User: The target is a Sel1 repeat family protein from Alphaproteobacteria.
Target sequence: MGERIDTFVNDCQTKAEKGVAESQYDRGLLYSIGKGVPRDYVAAHKWFNLAAMCGMPEARDLRAELAGQMTKEDVAEAVRQARAWLATDLVCPVESGPSPELGLAHF
Starting binder: SIAMEIAHELLKGVDDELALKILLRNLPYLIVKIFKHLGMKPTKKDLNEVYKEVEKKYGDTEVGKEFKKKWKEDMEKFQ

Predicted starting complex, target first:
Amino acid sequence: MGERIDTFVNDCQTKAEKGVAESQYDRGLLYSIGKGVPRDYVAAHKWFNLAAMCGMPEARDLRAELAGQMTKEDVAEAVRQARAWLATDLVCPVESGPSPELGLAHF
Amino acid sequence: SIAMEIAHELLKGVDDELALKILLRNLPYLIVKIFKHLGMKPTKKDLNEVYKEVEKKYGDTEVGKEFKKKWKEDMEKFQ
């Protein structure tokens, strides 16, 4: 049973690093509850922030919930980590949101 | 059911109140996502069995009340 969750966690981690917004949201959830990774609200806030930027606005509510239980210093660190991640060459890949030129494409 | 097994594993060891709140608010979503990762889709019957188990354990708590509301909303969107 834990093997199924572990493979989900690993797949989610890989896709989140490639900028897939739904996987960034899922990774934020995993850090929030401590499944497959140690619970880490700074990391969770970071990944929810990235997911919200990349086309998953549902992450905003969870980001706000976490922020209400975190110190201002922890929130600032989470924001810094999200900005550092965005400073790579990956800024929301094409499949992370609807593309107007494709019309029917969504993920 | 596999859905019950996944739910039990997700709930196991979650002792932080905020972590439990977030888990319960997102439980049907997570079950569906894990099933999708496995190439599967849970039935509404499977999800209802999970709902009843969680309701029995947490139903009279504040997180349980939020769980019931969110689950009902999510099930309206479940296909």
Structures and outcomes alike are computed here; nothing has been measured.
Take E9D + L10F + H37N first. In the binder's helix 1, Glu9 lies against the target's Met1, Gly2 and Ile5 and its backbone hydrogen-bonds to Lys35, while Leu10 touches Ile5. In helix 2, His37 hydrogen-bonds to the target's Thr7 and the backbone of Phe8, and also touches Asp11. How well does this mutant bind?

Advisor: Probably about as well as before, so the start remains the current lead. Asp9 keeps Ile5 and the backbone bond but loses Met1 and Gly2. Phe10 adds the target's Lys35 to Ile5, and Asn37 makes almost no contact. The larger Phe10 may offset some losses, though the three mutations can't be separated.

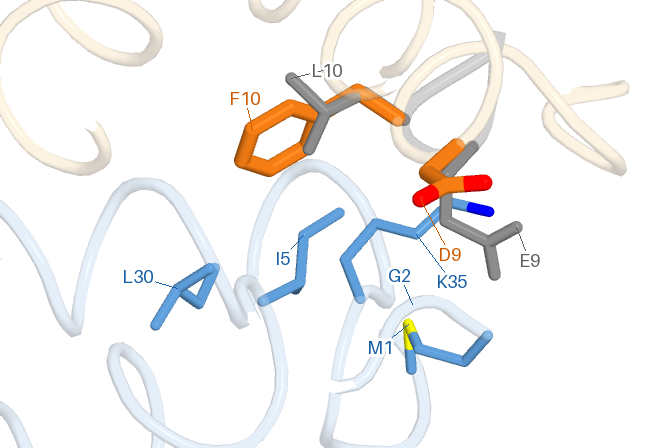
Close-up of E9D + L10F, old side chains gray and new ones orange, with the target's Met1, Gly2, Ile5, Leu30 and Lys35 in blue. Here and below, any dashes link polar atoms that lie close in one sampled model; the discussion ignores those that don't recur across predictions.

User: Next, E5D + D15R + D16Y. Glu5 in helix 1 forms a salt bridge with the target's Arg4. In the loop between the helices, Asp15 has no lasting contact, while Asp16 has a salt bridge with Arg39 and a hydrogen bond to Tyr41. I'm deciding whether to order this one. Is it better or worse than the current lead?

Advisor: Neither; predicted binding is about the same, and the lead stays. Asp5 hardly reaches the target's Arg4, Arg15 still finds no partner, and Tyr16 rests on Arg39 without the salt bridge or the bond to Tyr41. The contacts don't explain why these losses cost so little.

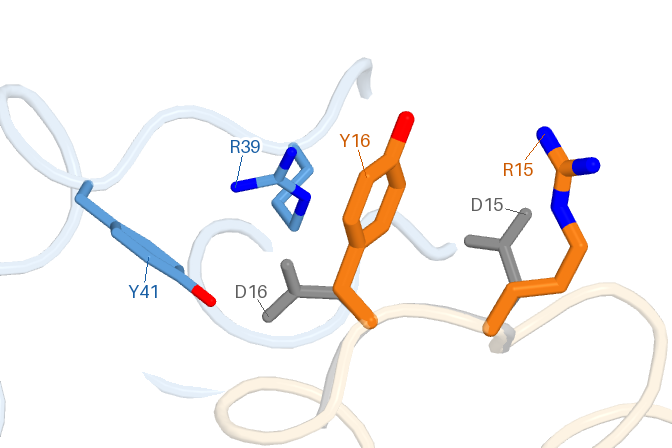
Close-up of D15R + D16Y beside the target's Arg39 and Tyr41.

User: Now K12W + Y29N + K33H. Lys12, in the loop, uses its backbone to hydrogen-bond to the target's Lys35. In helix 2, Tyr29 touches Tyr25, Asp26 and Leu29 and hydrogen-bonds to Asp26, while Lys33 touches Phe8 and forms salt bridges with Glu22 and Asp26. What is the expected binding outcome?

Advisor: Probably unchanged binding; the lead is kept. Trp12 retains the backbone bond and Asn29 loses all steady contact. His33 touches the target's Phe8, Glu22 and Asp26, with a hydrogen bond to Asp26. Nearby, binder Leu30 moves from the target's Leu29 to Phe8. Polar His33 may make up for part of what is lost, but that is only an inference.

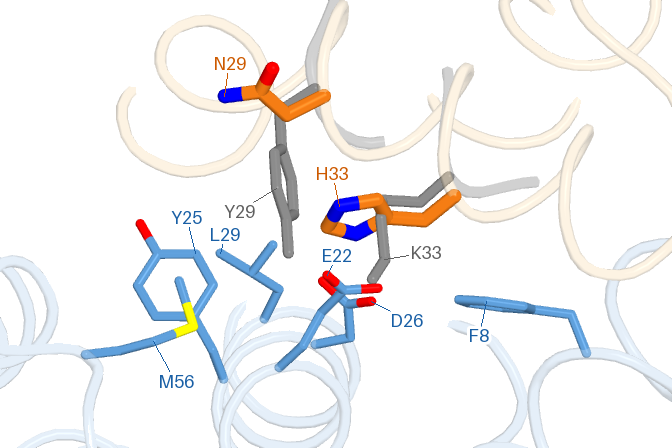
Close-up of Y29N + K33H with the target's Phe8, Glu22, Tyr25, Asp26, Leu29 and Met56.

User: K12R + D15N stays in the loop. Lys12 has that backbone bond to the target's Lys35, and Asp15 has no steady contact. Does this mutant weaken or strengthen binding?

Advisor: Neither; it's predicted to hold steady, and the lead doesn't change. Arg12 makes the same backbone bond and Asn15 still touches nothing for long. Presumably little changes because neither side chain was doing much at the interface.

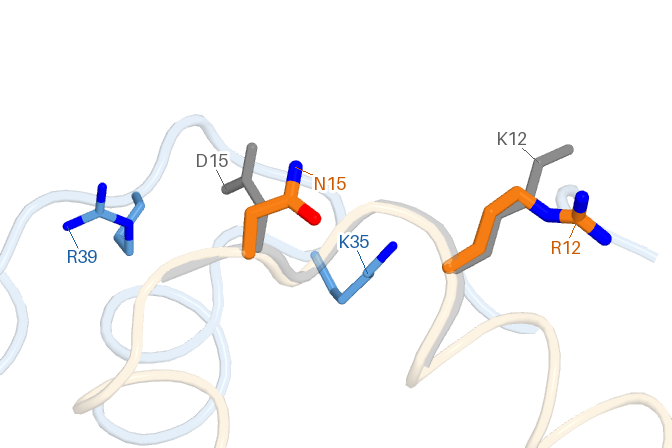
Close-up of K12R + D15N near the target's Lys35 and Arg39.

User: A19S + R25Y sits in helix 2. Ala19 bonds to the target's Tyr41 through its backbone, and Arg25 forms a salt bridge with Glu65. Is this mutant affinity-enhancing, affinity-reducing or neutral?

Advisor: Affinity-enhancing, by prediction, so both mutations carry forward into a new current lead. The side chain of Ser19 hydrogen-bonds to the backbone of the target's Ser32 and to Tyr41. Tyr25 gives up the salt bridge and only comes near Leu62. Serine offers a polar group that alanine lacks, which may help, but the pair was tested together.

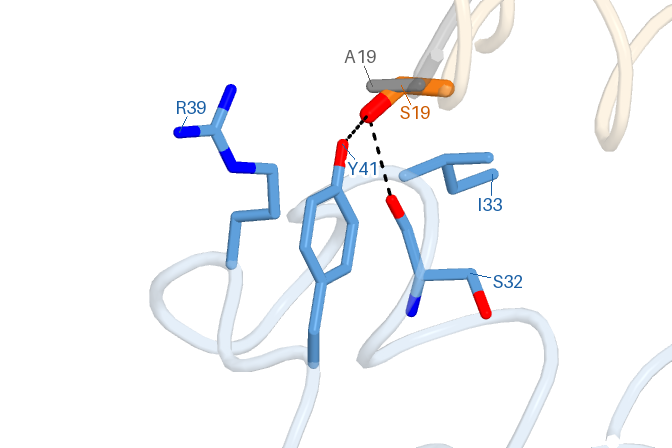
Close-up of A19S with the target's Ser32, Ile33, Arg39 and Tyr41.

User: On that new lead, consider E17P + P42L. Glu17 begins helix 2 and Pro42 lies in a later loop; neither has a steady contact with the target. How well does this mutant bind?

Advisor: Probably about as well as before, leaving the lead in place. Pro17 and Leu42 also touch nothing. Elsewhere, binder His37 gains a bond to the backbone of the target's Thr7, and Glu5 loses Met1. The likely reason for so little change is that both sites lie away from the interface.

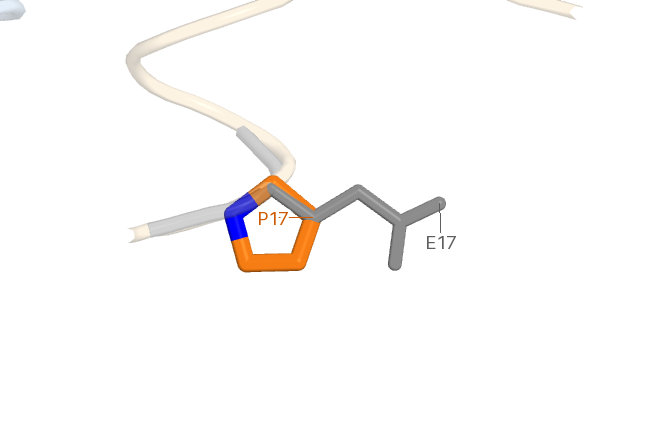
Close-up of E17P, with no target residue near enough to be drawn.

User: S19I + I34Y changes two helix 2 positions. Ser19 has its hydrogen bonds to the target's Ser32 backbone and Tyr41, and Ile34 rests on Phe8. If I ordered it, would it be better or worse than the current lead?

Advisor: Worse; binding is predicted to drop, and the lead stands. Ile19 touches the target's Ile33 and Arg39 but has neither hydrogen bond, and binder Asp16 loses its bond to Tyr41. Tyr34 reaches Ile5 as well as Phe8. An oily side chain can't replace serine's hydrogen bonds, a plausible cause, though Tyr34 could share the blame.

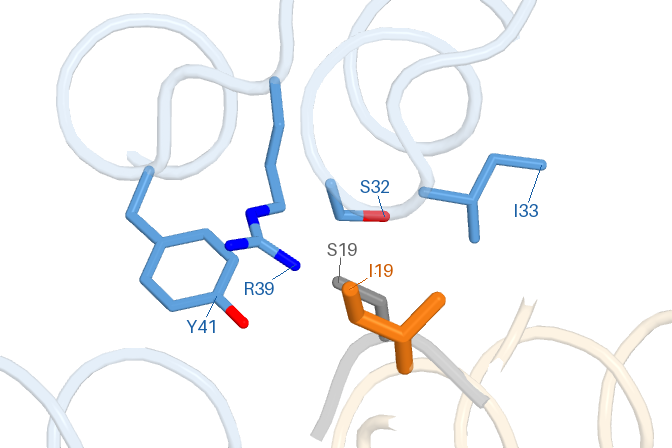
Close-up of S19I with the target's Ser32, Ile33, Arg39 and Tyr41.

User: What about I2M + L18M? Ile2, in helix 1, is only loosely near the target's Arg4. Leu18, early in helix 2, lies against Tyr41 and Gln69. What is the expected binding outcome?

Advisor: Probably unchanged binding, with the same lead. Met2 is no closer to the target's Arg4, and Met18 keeps Tyr41 and Gln69 while adding Glu65. Both swaps exchange one hydrophobic side chain for another of similar size, which may be why little shifts.

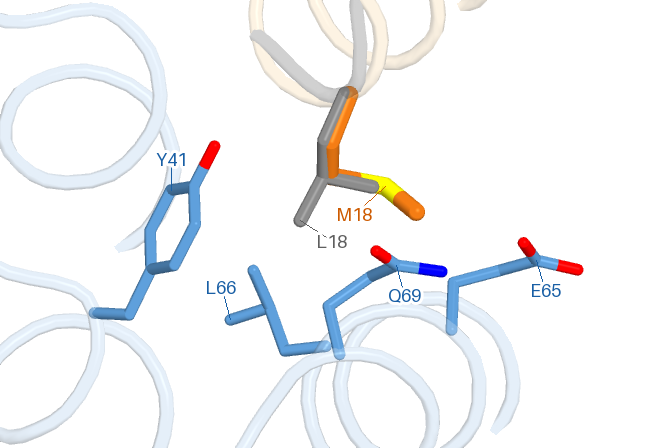
Close-up of L18M with the target's Tyr41, Glu65, Leu66 and Gln69.

User: L23N + N26A + Q79V, then. In helix 2, Leu23 touches the target's Ile33, and Asn26 hydrogen-bonds to Tyr25 and touches Leu29. Gln79, at the chain's end, has no steady contact. Does this weaken or strengthen binding?

Advisor: It weakens it, according to the prediction, so the lead is unchanged. Asn23 still touches the target's Ile33, Ala26 keeps Leu29 but loses the bond to Tyr25, and Val79 touches nothing. Alanine's side chain can't hydrogen-bond, and polar Asn23 suits oily Ile33 less well. Either could matter.

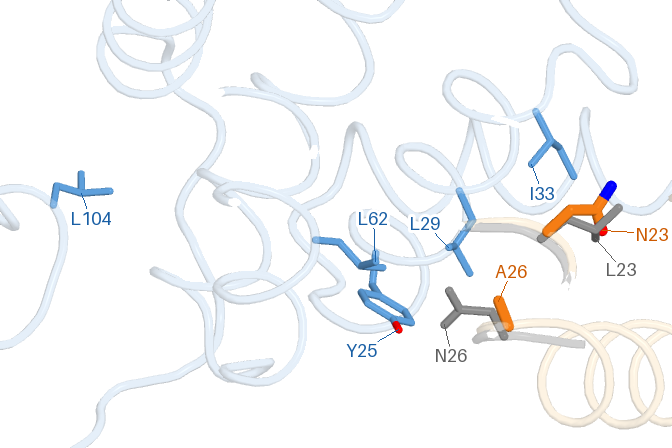
Close-up of L23N + N26A with the target's Tyr25, Leu29, Ile33, Leu62 and Leu104.

User: N26D + F78L returns to Asn26, with its bond to the target's Tyr25 and its contact with Leu29. Phe78, near the end of the chain, touches nothing steadily. How would you classify this mutant: affinity-enhancing, affinity-reducing or neutral?

Advisor: Affinity-reducing, as predicted; the lead stays. Asp26 keeps the bond to the target's Tyr25 and the contact with Leu29, and Leu78 remains without contact. Around them, binder Tyr29 loses the target's Tyr25 and Glu9 loses Met1. Since the bond survives, the negative charge of Asp26 is one suspect, but the contacts don't settle it.

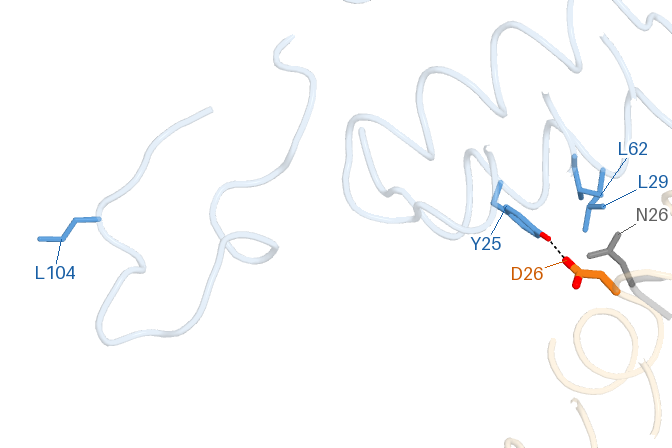
Close-up of N26D with the target's Tyr25, Leu29, Leu62 and Leu104.

User: I2P + V14W + S19Y spans helix 1, the loop and helix 2. Ile2 is loosely near the target's Arg4, Val14 is loosely near Ile33 and Lys35, and Ser19 has its two hydrogen bonds, to the Ser32 backbone and Tyr41. How well does this mutant bind?

Advisor: Probably less well than before, and the lead holds. Pro2 loses touch with the target, Trp14 gains Ile33 and Gly34, and Tyr19 lies on Ile33 and Arg39 without serine's hydrogen bonds. Tyrosine is polar too, so its bulk may be what fits poorly at 19, though three mutations changed at once.

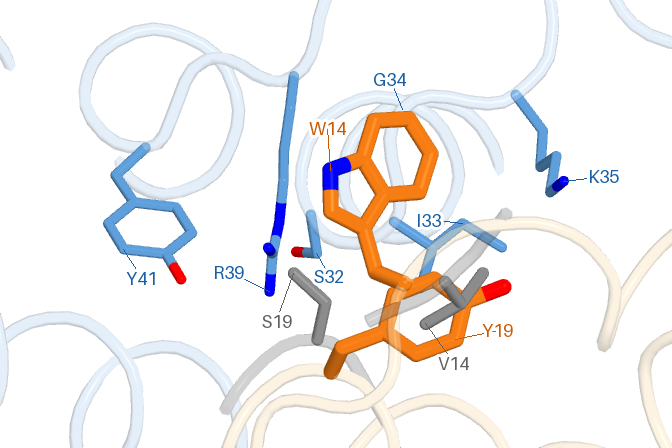
Close-up of V14W + S19Y with the target's Ser32, Ile33, Gly34, Lys35, Arg39 and Tyr41.

User: K12E + D16E + L38A is next. Lys12 has its backbone bond to the target's Lys35. Asp16 pairs with Arg39 and hydrogen-bonds to Tyr41. Leu38, late in helix 2, touches Arg4. Would ordering this get me something better or worse than the current lead?

Advisor: Better; binding is predicted to improve, and all three mutations join the lead. Glu12 keeps the backbone bond, Glu16 keeps the salt bridge with the target's Arg39 but not the bond to Tyr41, and Ala38 hardly meets Arg4. Binder Glu9 gains a bond to the backbone of Gly2, while Glu5 loses its salt bridge with Arg4. These mixed changes don't clearly explain the gain.

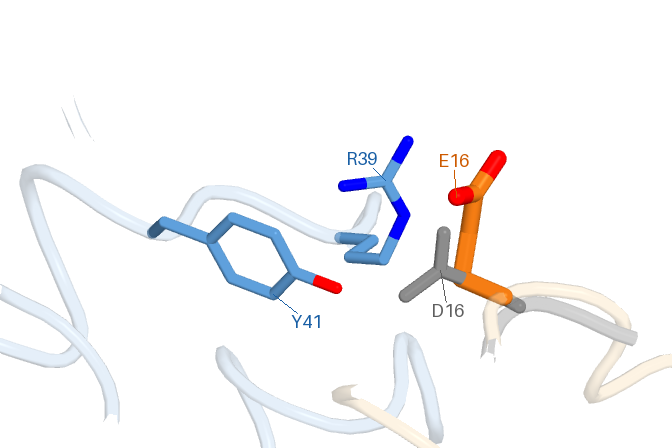
Close-up of D16E with the target's Arg39 and Tyr41.

User: With that as the lead, try L10F + I34F. Leu10 in helix 1 touches the target's Ile5, and Ile34 in helix 2 touches Arg4 and Phe8. What is the expected binding outcome?

Advisor: Probably diminished binding; the lead is retained. Phe10 touches the target's Ile5, Ile33 and Lys35, and Phe34 touches Arg4, Ile5 and Phe8. Yet binder Glu9 loses its bond to the Gly2 backbone and Ile2 loses Arg4. The larger rings may disturb their neighbors, so more contact at the mutated sites needn't mean tighter predicted binding.

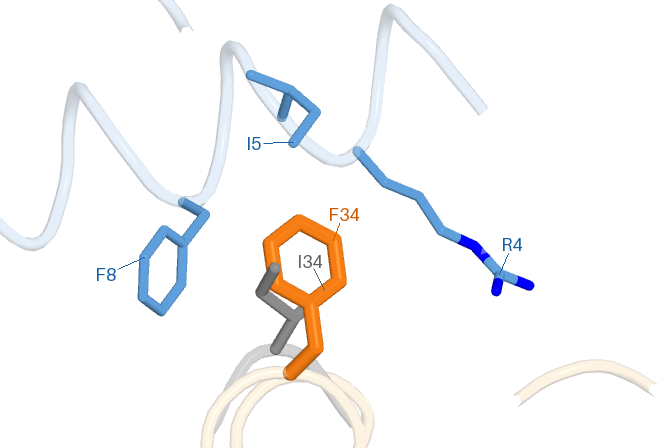
Close-up of I34F with the target's Arg4, Ile5 and Phe8.

User: S19H + N26H + K33H puts three histidines in helix 2. Ser19 bonds to the target's Ser32 backbone and Tyr41, Asn26 bonds to Tyr25 and touches Leu29, and Lys33 touches Phe8 and pairs with Glu22 and Asp26. Does this weaken or strengthen binding?

Advisor: It weakens it by a wide margin in the prediction, and the lead stays. His19 bonds to the target's Arg39 and Tyr41, His26 keeps Tyr25 and adds Leu62, and His33 bonds to Glu22 and Asp26. Binder Glu16, however, loses Arg39. New contacts are plentiful, so crowding by the larger side chains at 19 and 26 is a possible reason, not an isolated one.

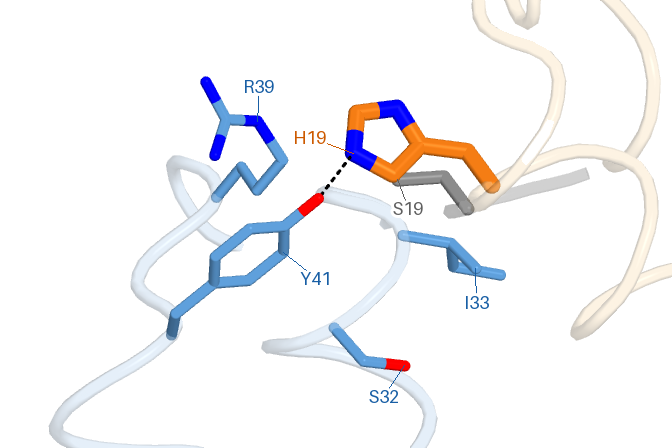
Close-up of S19H with the target's Ser32, Ile33, Arg39 and Tyr41.

User: Now N26S + H37K. Asn26 has its bond to the target's Tyr25 and contact with Leu29, and His37 touches Thr7, Phe8 and Asp11. Affinity-enhancing, affinity-reducing or neutral?

Advisor: Neutral, by prediction, with no change of lead. Ser26 keeps the target's Leu29 but not the bond to Tyr25. Lys37 forms a salt bridge with Asp11, though the target's Lys15, of like charge, is close by. That new charge pair may offset the bond lost at 26.

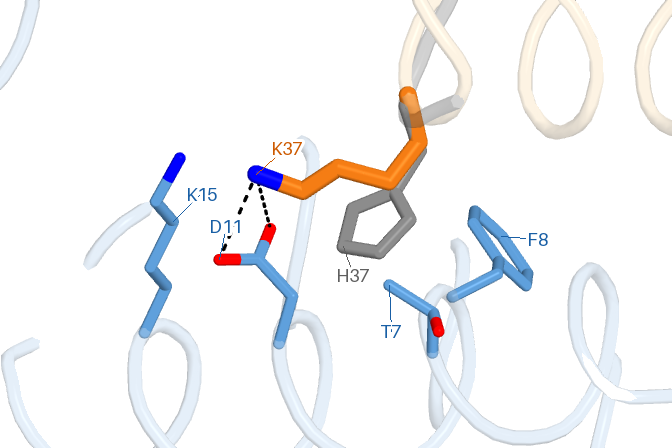
Close-up of H37K with the target's Thr7, Phe8, Asp11 and Lys15.

User: And N26W + Y29E? Asn26 is as before, and Tyr29 touches the target's Tyr25, Asp26 and Leu29, with a hydrogen bond to Asp26. How well does this mutant bind?

Advisor: Probably much less well than before, so the lead is kept. Trp26 spreads over the target's Tyr25, Leu29 and Leu62 without the hydrogen bond, and Glu29 is barely in reach of Tyr25. A negative charge at 29 suits a site beside acidic Asp26 poorly, and Trp26 is bulky; either may contribute.

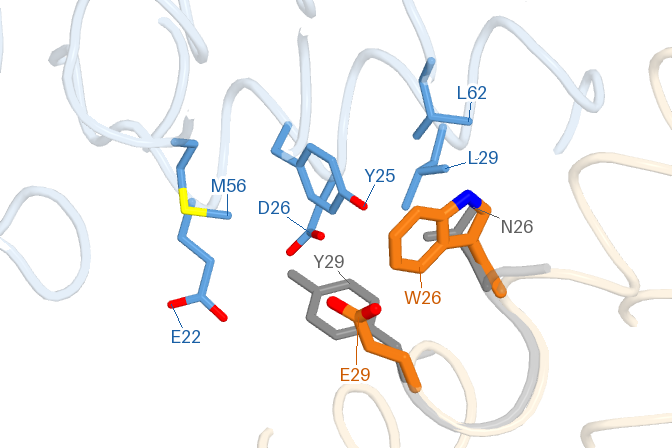
Close-up of N26W + Y29E with the target's Glu22, Tyr25, Asp26, Leu29, Met56 and Leu62.

User: Which design is the overall best, and what does it carry?

Advisor: It is the current lead, the start plus K12E + D16E + A19S + R25Y + L38A, and it is predicted to bind better than the start.
Final binder: SIAMEIAHELLEGVDEELSLKILLYNLPYLIVKIFKHAGMKPTKKDLNEVYKEVEKKYGDTEVGKEFKKKWKEDMEKFQ

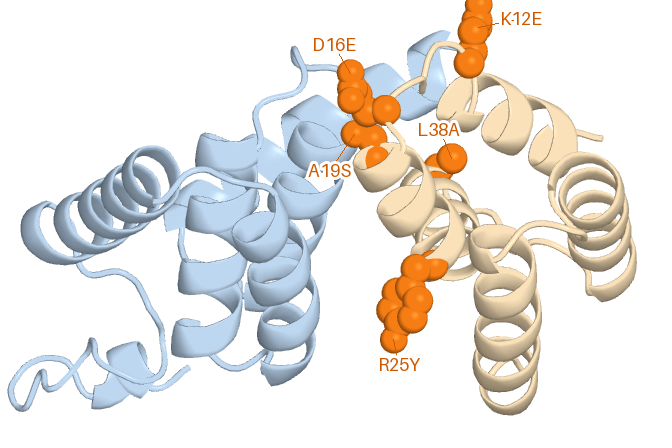
The whole final complex, target pale blue and binder pale orange, with the side chains that differ from the start as orange spheres.

User: So what does this target want from a binder?

Advisor: The predictions favor a hydrophobic stripe with charged and polar side chains around it. In the binder, Leu10 meets the target's Ile5, Leu18 meets Tyr41 and Leu66, Ile22 meets Leu62 and Leu66, Leu23 meets Ile33, and Ile34 meets Phe8. Methionine seems acceptable at 18. Aromatic rings at 34 came with losses both times, always alongside another mutation.

At 19, small, polar serine is favored; Ile, Tyr and His all appeared in weaker mutants. At 26, asparagine looks safest: Ala, Asp, His and Trp accompanied losses, while Ser held steady beside H37K. Lys33 suits the target's acidic Glu22 and Asp26, and Lys21 pairs with Glu65, though 21 was never varied. Tyr29 also serves Asp26; Asn was tolerated there, but an acid is best avoided. Glu16 pairs with Arg39, helpful perhaps but not proven essential.

Position 12 contributes through its backbone, so its side chain looks flexible. Most of these lessons come from combined mutations, so they are leads to test one at a time.